Engineer: The surface this nanobody covers spans several helices, a strand region and the C-terminal tail of a phage terminase small subunit, P27 family, from Lactobacillales.

Target sequence: MVSKKELSNTPPDYLTKNARYMWRRLVPLLKENSITNSLDKTMIESFCINYHTLRMGYDSVAKDGVIYVTESGAIKKNPATQVIDVASKNLRAIGAELGLTPMSRAKLLESADDDGDSTSAIEAVKKGGFIK

Starting nanobody: QVQLVESGGGSVQAGGSLRLSCAASGSTSSITAMAWFRQAPGKGREGVAVIRNGKGTNDAVKGRFTISQDNAKNTLYLQMNSLKPEDTAMYYCAAGVYVPDPDDGLLGRFTIYWGQGTQVTVSS

Computed backbone of the complex, before any changes:
Amino acid sequence: MVSKKELSNTPPDYLTKNARYMWRRLVPLLKENSITNSLDKTMIESFCINYHTLRMGYDSVAKDGVIYVTESGAIKKNPATQVIDVASKNLRAIGAELGLTPMSRAKLLESADDDGDSTSAIEAVKKGGFIK
Amino acid sequence: QVQLVESGGGSVQAGGSLRLSCAASGSTSSITAMAWFRQAPGKGREGVAVIRNGKGTNDAVKGRFTISQDNAKNTLYLQMNSLKPEDTAMYYCAAGVYVPDPDDGLLGRFTIYWGQGTQVTVSS
Repeated sequence: MVSKKELSNTPPDYLTKNARYMWRRLVPLLKENSITNSLDKTMIESFCINYHTLRMGYDSVAKDGVIYVTESGAIKKNPATQVIDVASKNLRAIGAELGLTPMSRAKLLESADDDGDSTSAIEAVKKGGFIK
Repeated sequence: QVQLVESGGGSVQAGGSLRLSCAASGSTSSITAMAWFRQAPGKGREGVAVIRNGKGTNDAVKGRFTISQDNAKNTLYLQMNSLKPEDTAMYYCAAGVYVPDPDDGLLGRFTIYWGQGTQVTVSS
């Protein structure tokens, strides 16, 4: 357990990519939130890692689709859909334990890509529809 | 919610052809892919063909079956040619759908909707 005053805004070195991004957004929010006076660093790390996992899952679905063809030619449900589902459930559960309101969690998860050249995998997935 | 209704199944002699249809209704704008699967007695469900972004890929039966969609966008087809007795199975239409969470756009879920199936029986 660590106090809010002991939390560094700098992510631990072993967190990478989207996990580091989420740490930098999550920790300041937790410091502002009076409900989280004592925090488990492991819960914070787990939230950030699950966010990273969620983003990787969306990347896979955007690339390969919900139903995809494997290299062997088989047609299968993309296992990344299960990865997204599990990560989503974990983010809700850990967020609640960290004292995040639904609005605060939604704001944290609403991040846009900083790269203006690429379409967000999340937006590509949400666009939906089947076309010729 | 998405509803899928298959039709066009039936009995045919080996070497014959059938065309299966799958009518999609409900929240069809959320469909990101559609596919045909089949399940023979005593076997697991296997994929036959998939269409994603308007392009059909892979048929499990080496060029005998062709997946397509018509201009109405809500109907999927499977053209089945040179049918063999081993093609006897229940054929299912499937739709991959993204269901957004009302509170969190990132925390939606993916669902596969299945039709009730249409029987294809190929006699020797």

Analyst: All structures and outcomes here are computed, not measured. Numbering runs sequentially along each chain, not by an antibody scheme. Swaps are always in the binder, and the parent is the best design so far.

Engineer: Take D104S+L107A+G108L in CDR3. Asp104 pairs with target Arg92 and Arg105, Leu107 lies against target Leu91 and Leu109, and Gly108 grazes target Ser88. Does this make a better predicted binder?

Analyst: No, the prediction is far worse, with no reliable placement. Lost charge, lost hydrophobic bulk or crowding could each be responsible.

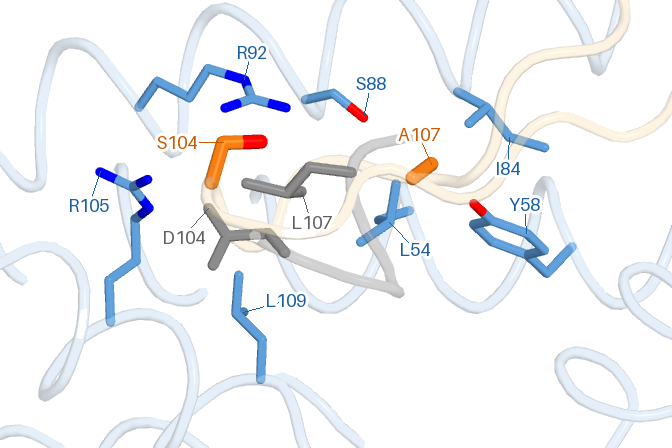
L107A and D104S overlaid on the parent's pose near target Arg92, Arg105 and Leu109, with old side chains gray, new ones orange and target residues blue. Each close-up shows one of several predicted models, with close polar atoms joined by dashes; the text goes by what most predictions agree on, which may be fewer bonds.

Engineer: Is T32H+T57E+D103F expected to engage more strongly? Thr32 in CDR1 skims target Val66 and Val125, Thr57 in CDR2 target Val69, and Asp103 target Ala106.

Analyst: No, about as strongly in the prediction, so the parent stays. His32 and Glu57 meet those valines more fully, without apparent benefit, and Phe103 finds no lasting partner.

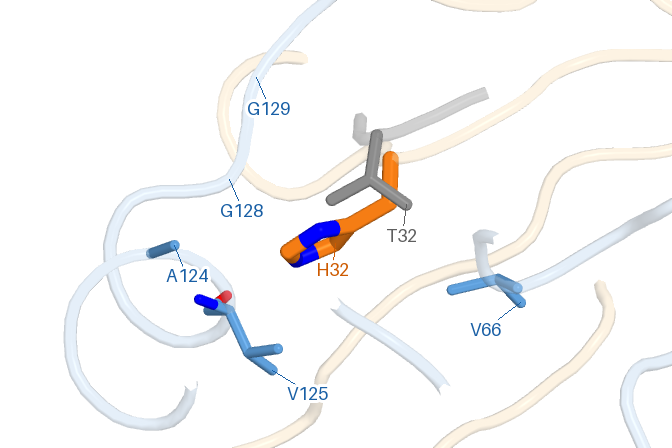
T32H beside target Val66, Val125 and Gly128.

Engineer: What would you expect from T32A+D104Y, replacing that lightly touching threonine and the arginine-paired aspartate?

Analyst: Much weaker predicted binding; the mutant has no dependable pose. Tyrosine cannot form salt bridges, but either swap could be the cause.

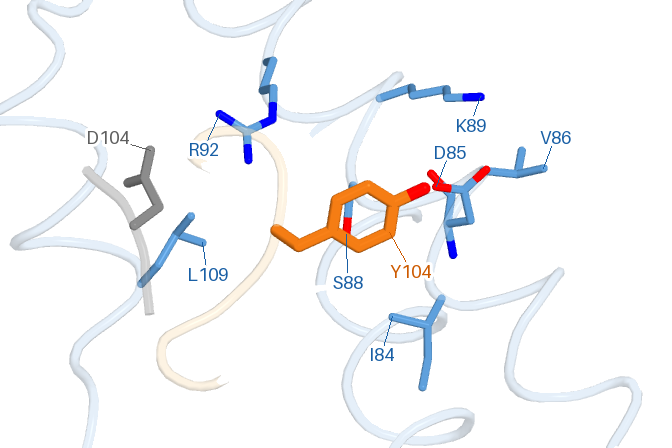
D104Y overlaid on the parent's pose near target Asp85, Ser88 and Arg92.

Engineer: Does N58A+L106F improve or worsen modelled binding? Asn58 has no steady partner, while Leu106 touches target Leu54, Leu109 and Ile122.

Analyst: Neither; it looks neutral in the prediction and isn't kept. Phe106 retains target Leu109 and Ile122 but exchanges Leu54 for Glu110, perhaps an even trade.

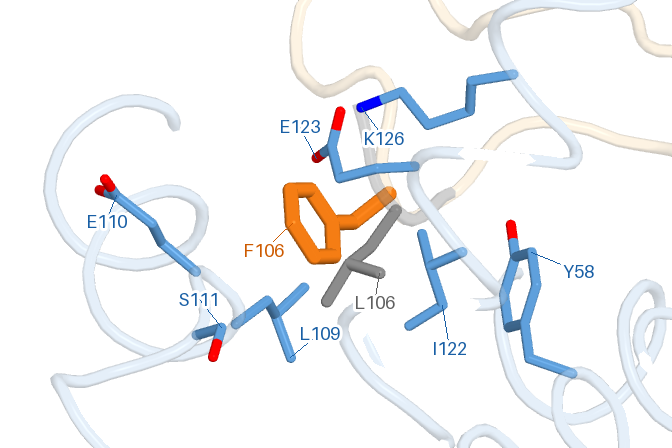
L106F near target Leu109, Glu110 and Ile122.

Engineer: Would R52H+Y98F be predicted to bind better or worse than the parent? Arg52 in CDR2 hydrogen-bonds to target Asp64's backbone, and Tyr98 in CDR3 to target Tyr58.

Analyst: Better, in the prediction, and it becomes the parent. His52 rests against target Gly65, Phe98 stays against target Tyr58, and binder Gly108 gains a backbone hydrogen bond to target Ser88. The old hydrogen bonds seem dispensable, though neither swap is isolated.

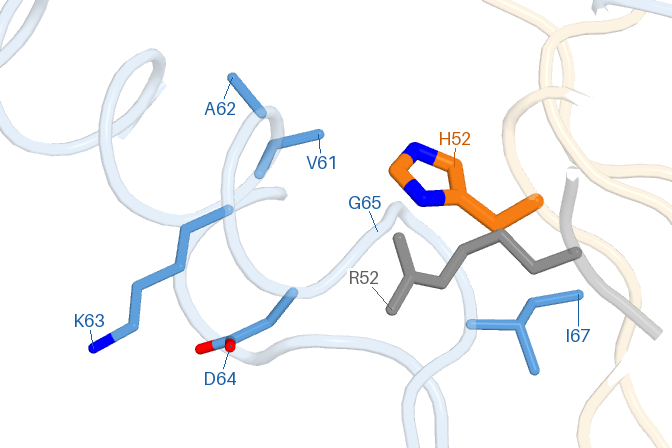
R52H beside target Lys63, Asp64 and Gly65.

Engineer: Would ordering T32V+D101S+G108S give me a better predicted binder? Thr32 brushes target Val66, Asp101 pairs with target Arg92 and Arg105, and Gly108 has that new bond.

Analyst: No, one predicted to be far worse, with no settled pose. Serine cannot offset the arginines' charge, and the loop may need glycine's flexibility.

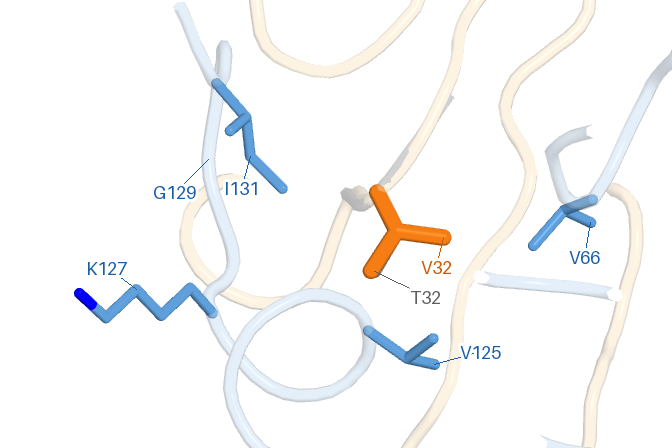
T32V overlaid on the parent's pose near target Val66, Val125 and Gly129.

Engineer: Does A35F+D101W+L107N help? Ala35 in CDR1 touches target Ile67, Asp101 holds the arginines, and Leu107 sits by target Leu91 and Leu109.

Analyst: No, it is predicted to be far worse and cannot be placed reliably. Plausibly, phenylalanine crowds a small site, tryptophan forfeits the salt bridges, and asparagine is too polar among leucines.

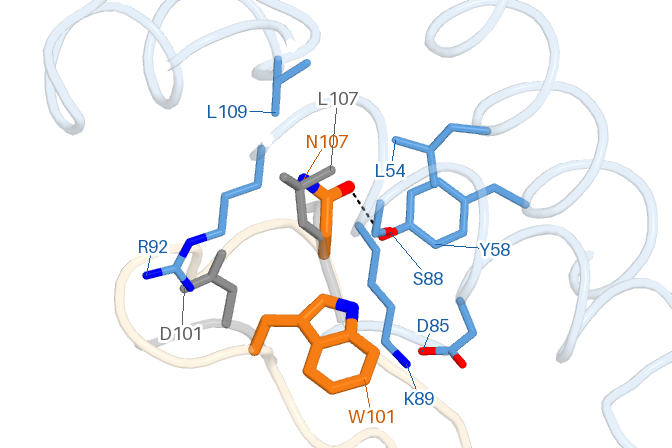
L107N and D101W near target Ser88, Arg92 and Leu109.

Engineer: Is A33M+N58A+L106F expected to engage more strongly? Ala33 just reaches target Val66 and Ile67, Asn58 is free, and Leu106 touches target Leu54, Tyr58, Leu109 and Ile122.

Analyst: Yes, more strongly in the prediction, making it the parent. Met33 settles against Val66 and Ile67, and Phe106 adds target Tyr51. The other two swaps were neutral together earlier, so Met33 may matter, but the parent has also changed.

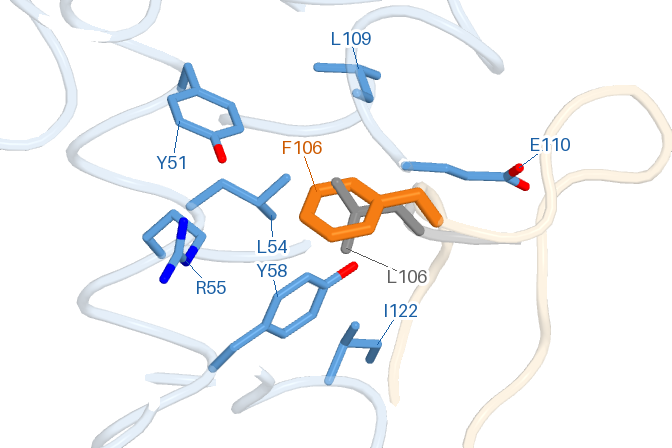
L106F among target Tyr51, Leu54, Tyr58 and Ile122.

Engineer: What should L107I+G108F+I112V do? Leu107 touches target Leu91 and Leu109, Gly108 bonds to target Ser88, and Ile112 meets target Ile67 and Lys77.

Analyst: I'd expect it to weaken binding greatly; no trustworthy pose emerges. Two swaps are conservative, so a ring replacing glycine is my suspect, although side-chain shape could matter too.

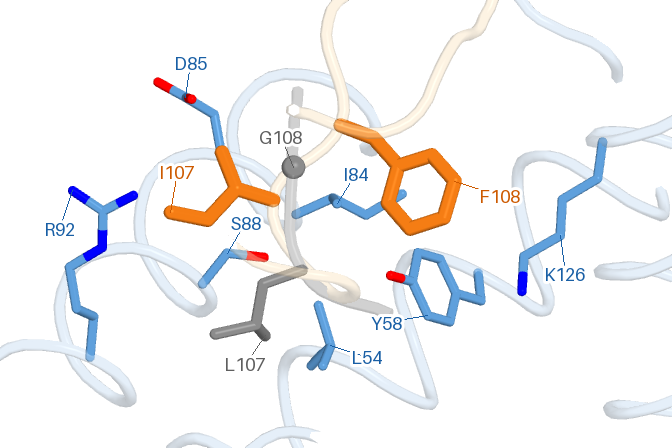
L107I and G108F near target Tyr58, Ser88 and Arg92.

Engineer: Does D101Y+L107F+T111F improve or worsen things? Asp101 has its salt bridges, Leu107 its leucine neighbours, and Thr111 grazes target Val66.

Analyst: It worsens predicted binding greatly, leaving the pose uncertain. The rings may be too bulky, and a charge partner is gone.

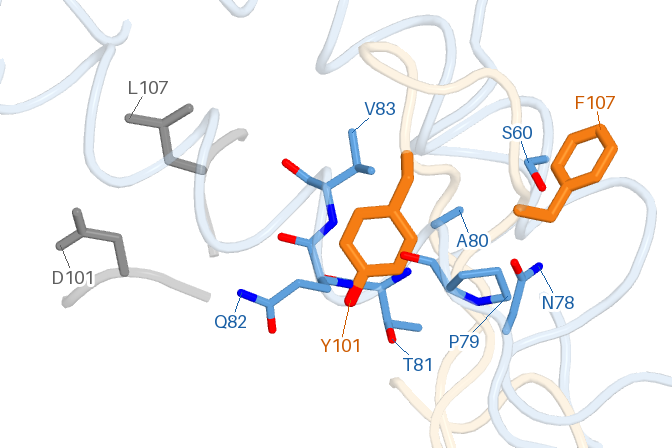
L107F and D101Y overlaid on the parent's pose, with target Asn78, Thr81 and Gln82.

Engineer: Would I31T+L107P+R109T be better or worse? Ile31 touches target Phe130, Leu107 the same leucines, and Arg109 target Asp85.

Analyst: Far worse in the prediction, without a credible placement. Threonine offers Phe130 less hydrophobic surface, and proline may distort CDR3.

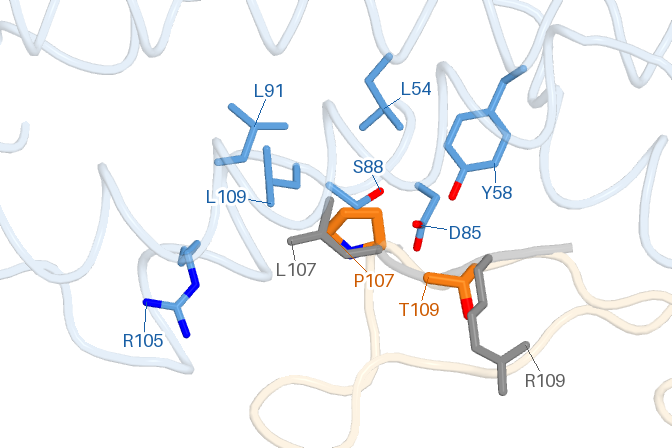
L107P and R109T near target Asp85, Leu91 and Leu109.

Engineer: Would ordering M33N+N53D+D104F be expected to get me a better binder? Met33 touches target Val66 and Ile67, and Asn53 grazes target Ala62. Asp104 pairs with target Arg105 but lies near target Glu110.

Analyst: Yes, a better predicted binder, and the new parent. Asn33 hydrogen-bonds to the backbone of Val66 and Ile67, while Asp53 stays peripheral. Phe104 covers target Pro102, Arg105, Ala106 and Leu109. Backbone bonding, hydrophobic cover and relief of charge repulsion may all contribute. Evidently Asp104 is replaceable.

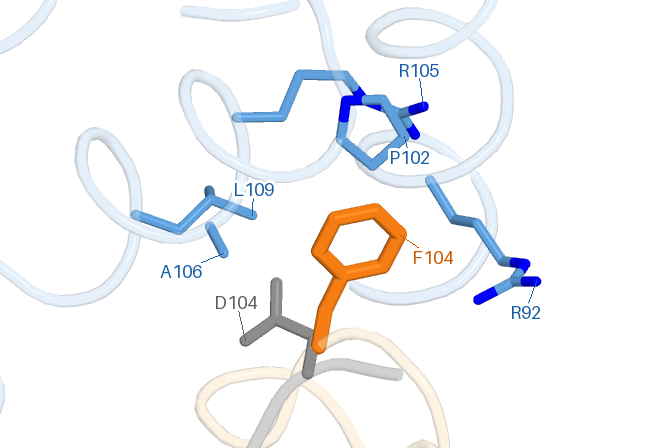
D104F beside target Pro102, Arg105, Ala106 and Leu109.

Engineer: Does T32P+A35I+G54A make a better predicted binder? Thr32 now shares a backbone hydrogen bond with target Gly129, Ala35 touches target Ile67, and Gly54 is free.

Analyst: No, a far worse one is predicted, in a different pose. Pro32 loses contact, and Ile35 ends up against target Leu109 and Glu110. Proline's missing amide hydrogen or isoleucine's bulk could explain it.

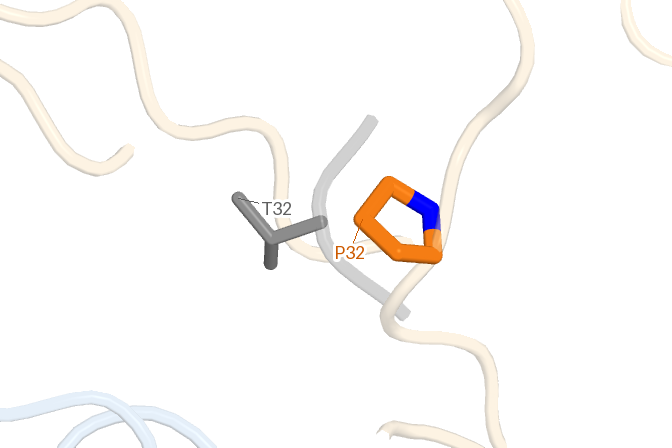
T32P with the parent overlaid on the mutant's pose, and no target residue close enough to draw.

Engineer: Is H52S+L107Y+G108T expected to engage more strongly? His52 bonds to the backbone of target Ala62 and Lys63, Leu107 touches target Leu91 and Arg92, and Gly108 bonds to target Ser88.

Analyst: No, much less strongly, the prediction says. Ser52 loses contact, Tyr107 meets target Leu54 and Leu109, and Thr108 bonds to target Tyr58 instead. Serine seems too short, and CDR3 appears displaced.

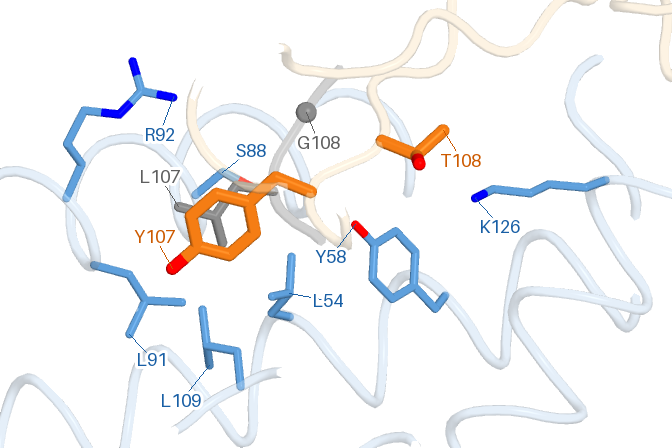
L107Y and G108T near target Leu54, Tyr58 and Leu109.

Engineer: What do you expect of A35S+D53L+F98M? Ala35 touches target Ile67, Asp53 skims target Lys127, and Phe98 meets target Tyr58.

Analyst: Much weaker modelled binding. Ser35 keeps Ile67 and Leu53 stays marginal, but Met98 only brushes Tyr58, and binder Asn33 loses its bond to target Val66. Tyr58 may prefer an aromatic partner.

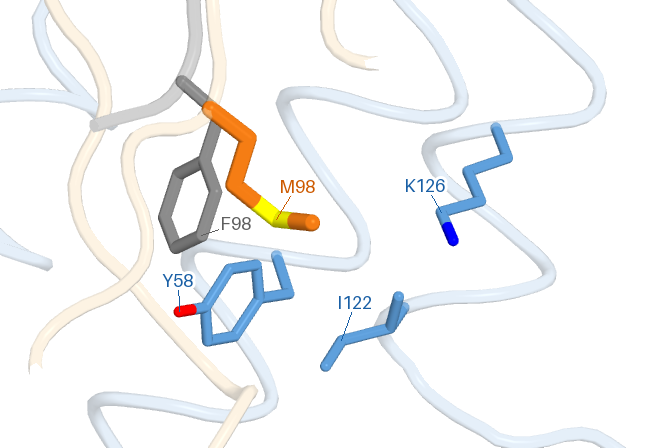
F98M near target Tyr58, Ile122 and Lys126.

Engineer: Does V50I+F104R improve or worsen computed binding? Val50 touches target Ile67 and Ile75, and Phe104 covers the patch around target Arg105.

Analyst: It worsens the prediction greatly. Ile50 adds target Tyr68 and Val69, but Arg104 has no stable contact, perhaps repelled by Arg105. Binder Asn33 and His52 also lose hydrogen bonds.

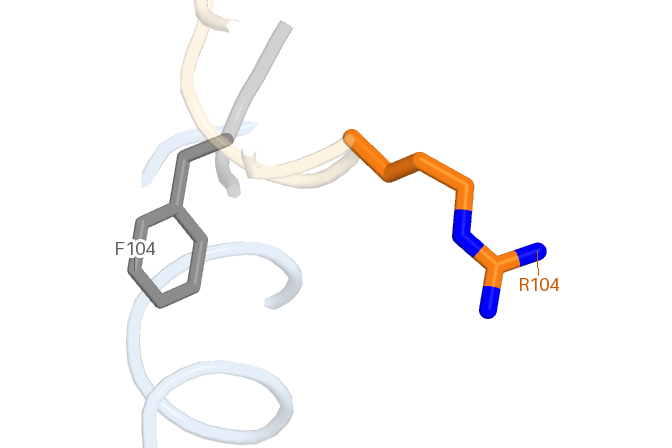
F104R with the parent overlaid on the mutant's pose, and no target residue close enough to draw.

Engineer: Would A35V+F106L+G108S be predicted to bind better or worse? Ala35 touches target Ile67, Phe106 nestles among target Tyr51, Leu54, Tyr58 and Ile122, and Gly108 bonds to target Ser88.

Analyst: Far worse, by prediction. Val35 keeps Ile67, but Leu106 moves to target Ser88 and Arg92, and Ser108 bonds to Tyr58. Leu106 sat at the usual site in earlier parents, so the other swaps may drive this shift.

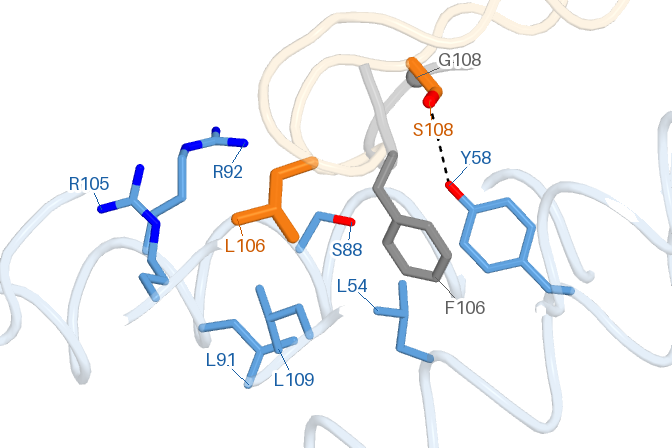
F106L and G108S with the parent overlaid on the mutant's pose, near target Tyr58, Ser88 and Arg92.

Engineer: Would ordering D53P+F98Y+R109G give me a better predicted binder? Asp53 skims target Lys127, Phe98 meets target Tyr58, and Arg109 touches target Asp85.

Analyst: No, a worse one is predicted. Tyr98 lies against target Lys126 instead, Gly109 leaves Asp85, and Pro53 grazes target Lys63. Binder His52 loses its bond to target Ala62, possibly because proline reshapes CDR2.

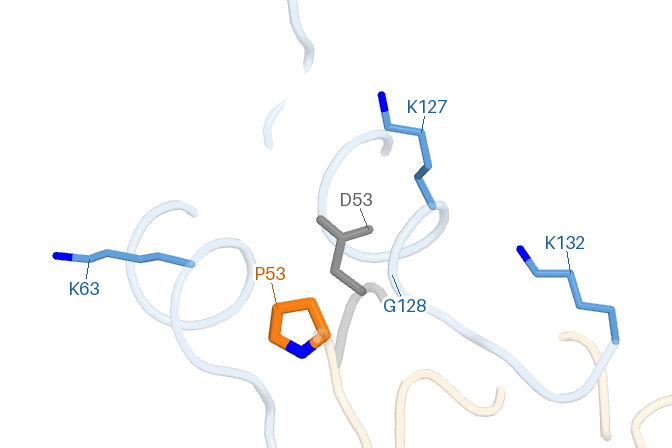
D53P near target Lys63, Lys127 and Gly128.

Engineer: Which design comes out best overall?

Analyst: The one carrying A33N+R52H+N53D+N58A+Y98F+D104F+L106F. It is predicted to be far better than the start, with a confidently modelled interface.

Final sequence: QVQLVESGGGSVQAGGSLRLSCAASGSTSSITNMAWFRQAPGKGREGVAVIHDGKGTADAVKGRFTISQDNAKNTLYLQMNSLKPEDTAMYYCAAGVFVPDPDFGFLGRFTIYWGQGTQVTVSS

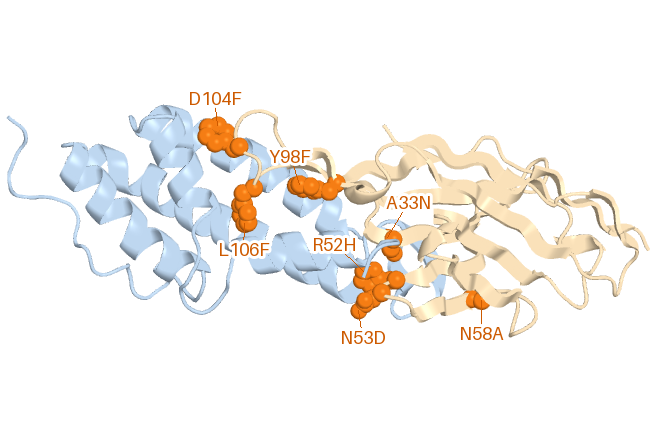
The final complex, with the target pale blue, the binder pale orange and side chains that differ from the start as orange spheres.

Engineer: What does this target want from a binder?

Analyst: The predictions favor a hydrophobic CDR3 with acidic support. Binder Phe104, Phe106, Leu107 and Phe110 cover the target's helices, Phe98 meets target Tyr58, and Asp101 and Asp103 pair with target Arg92. Polar Asn33 and His52 hydrogen-bond to the target backbone between Ala62 and Ile67. Binder Ala35, Phe37 and Val50 supply nonpolar contact with target Ile67, while Ile31 and Met34 hold target Phe130.

Every mutant that replaces binder Ala35, Asp101, Leu107 or Gly108 fares far worse, though always alongside other swaps. The predictions therefore favor keeping 35 small and nonpolar, 101 acidic, 107 leucine and 108 glycine, and avoiding positive charge at 104 or proline at the loop positions tried.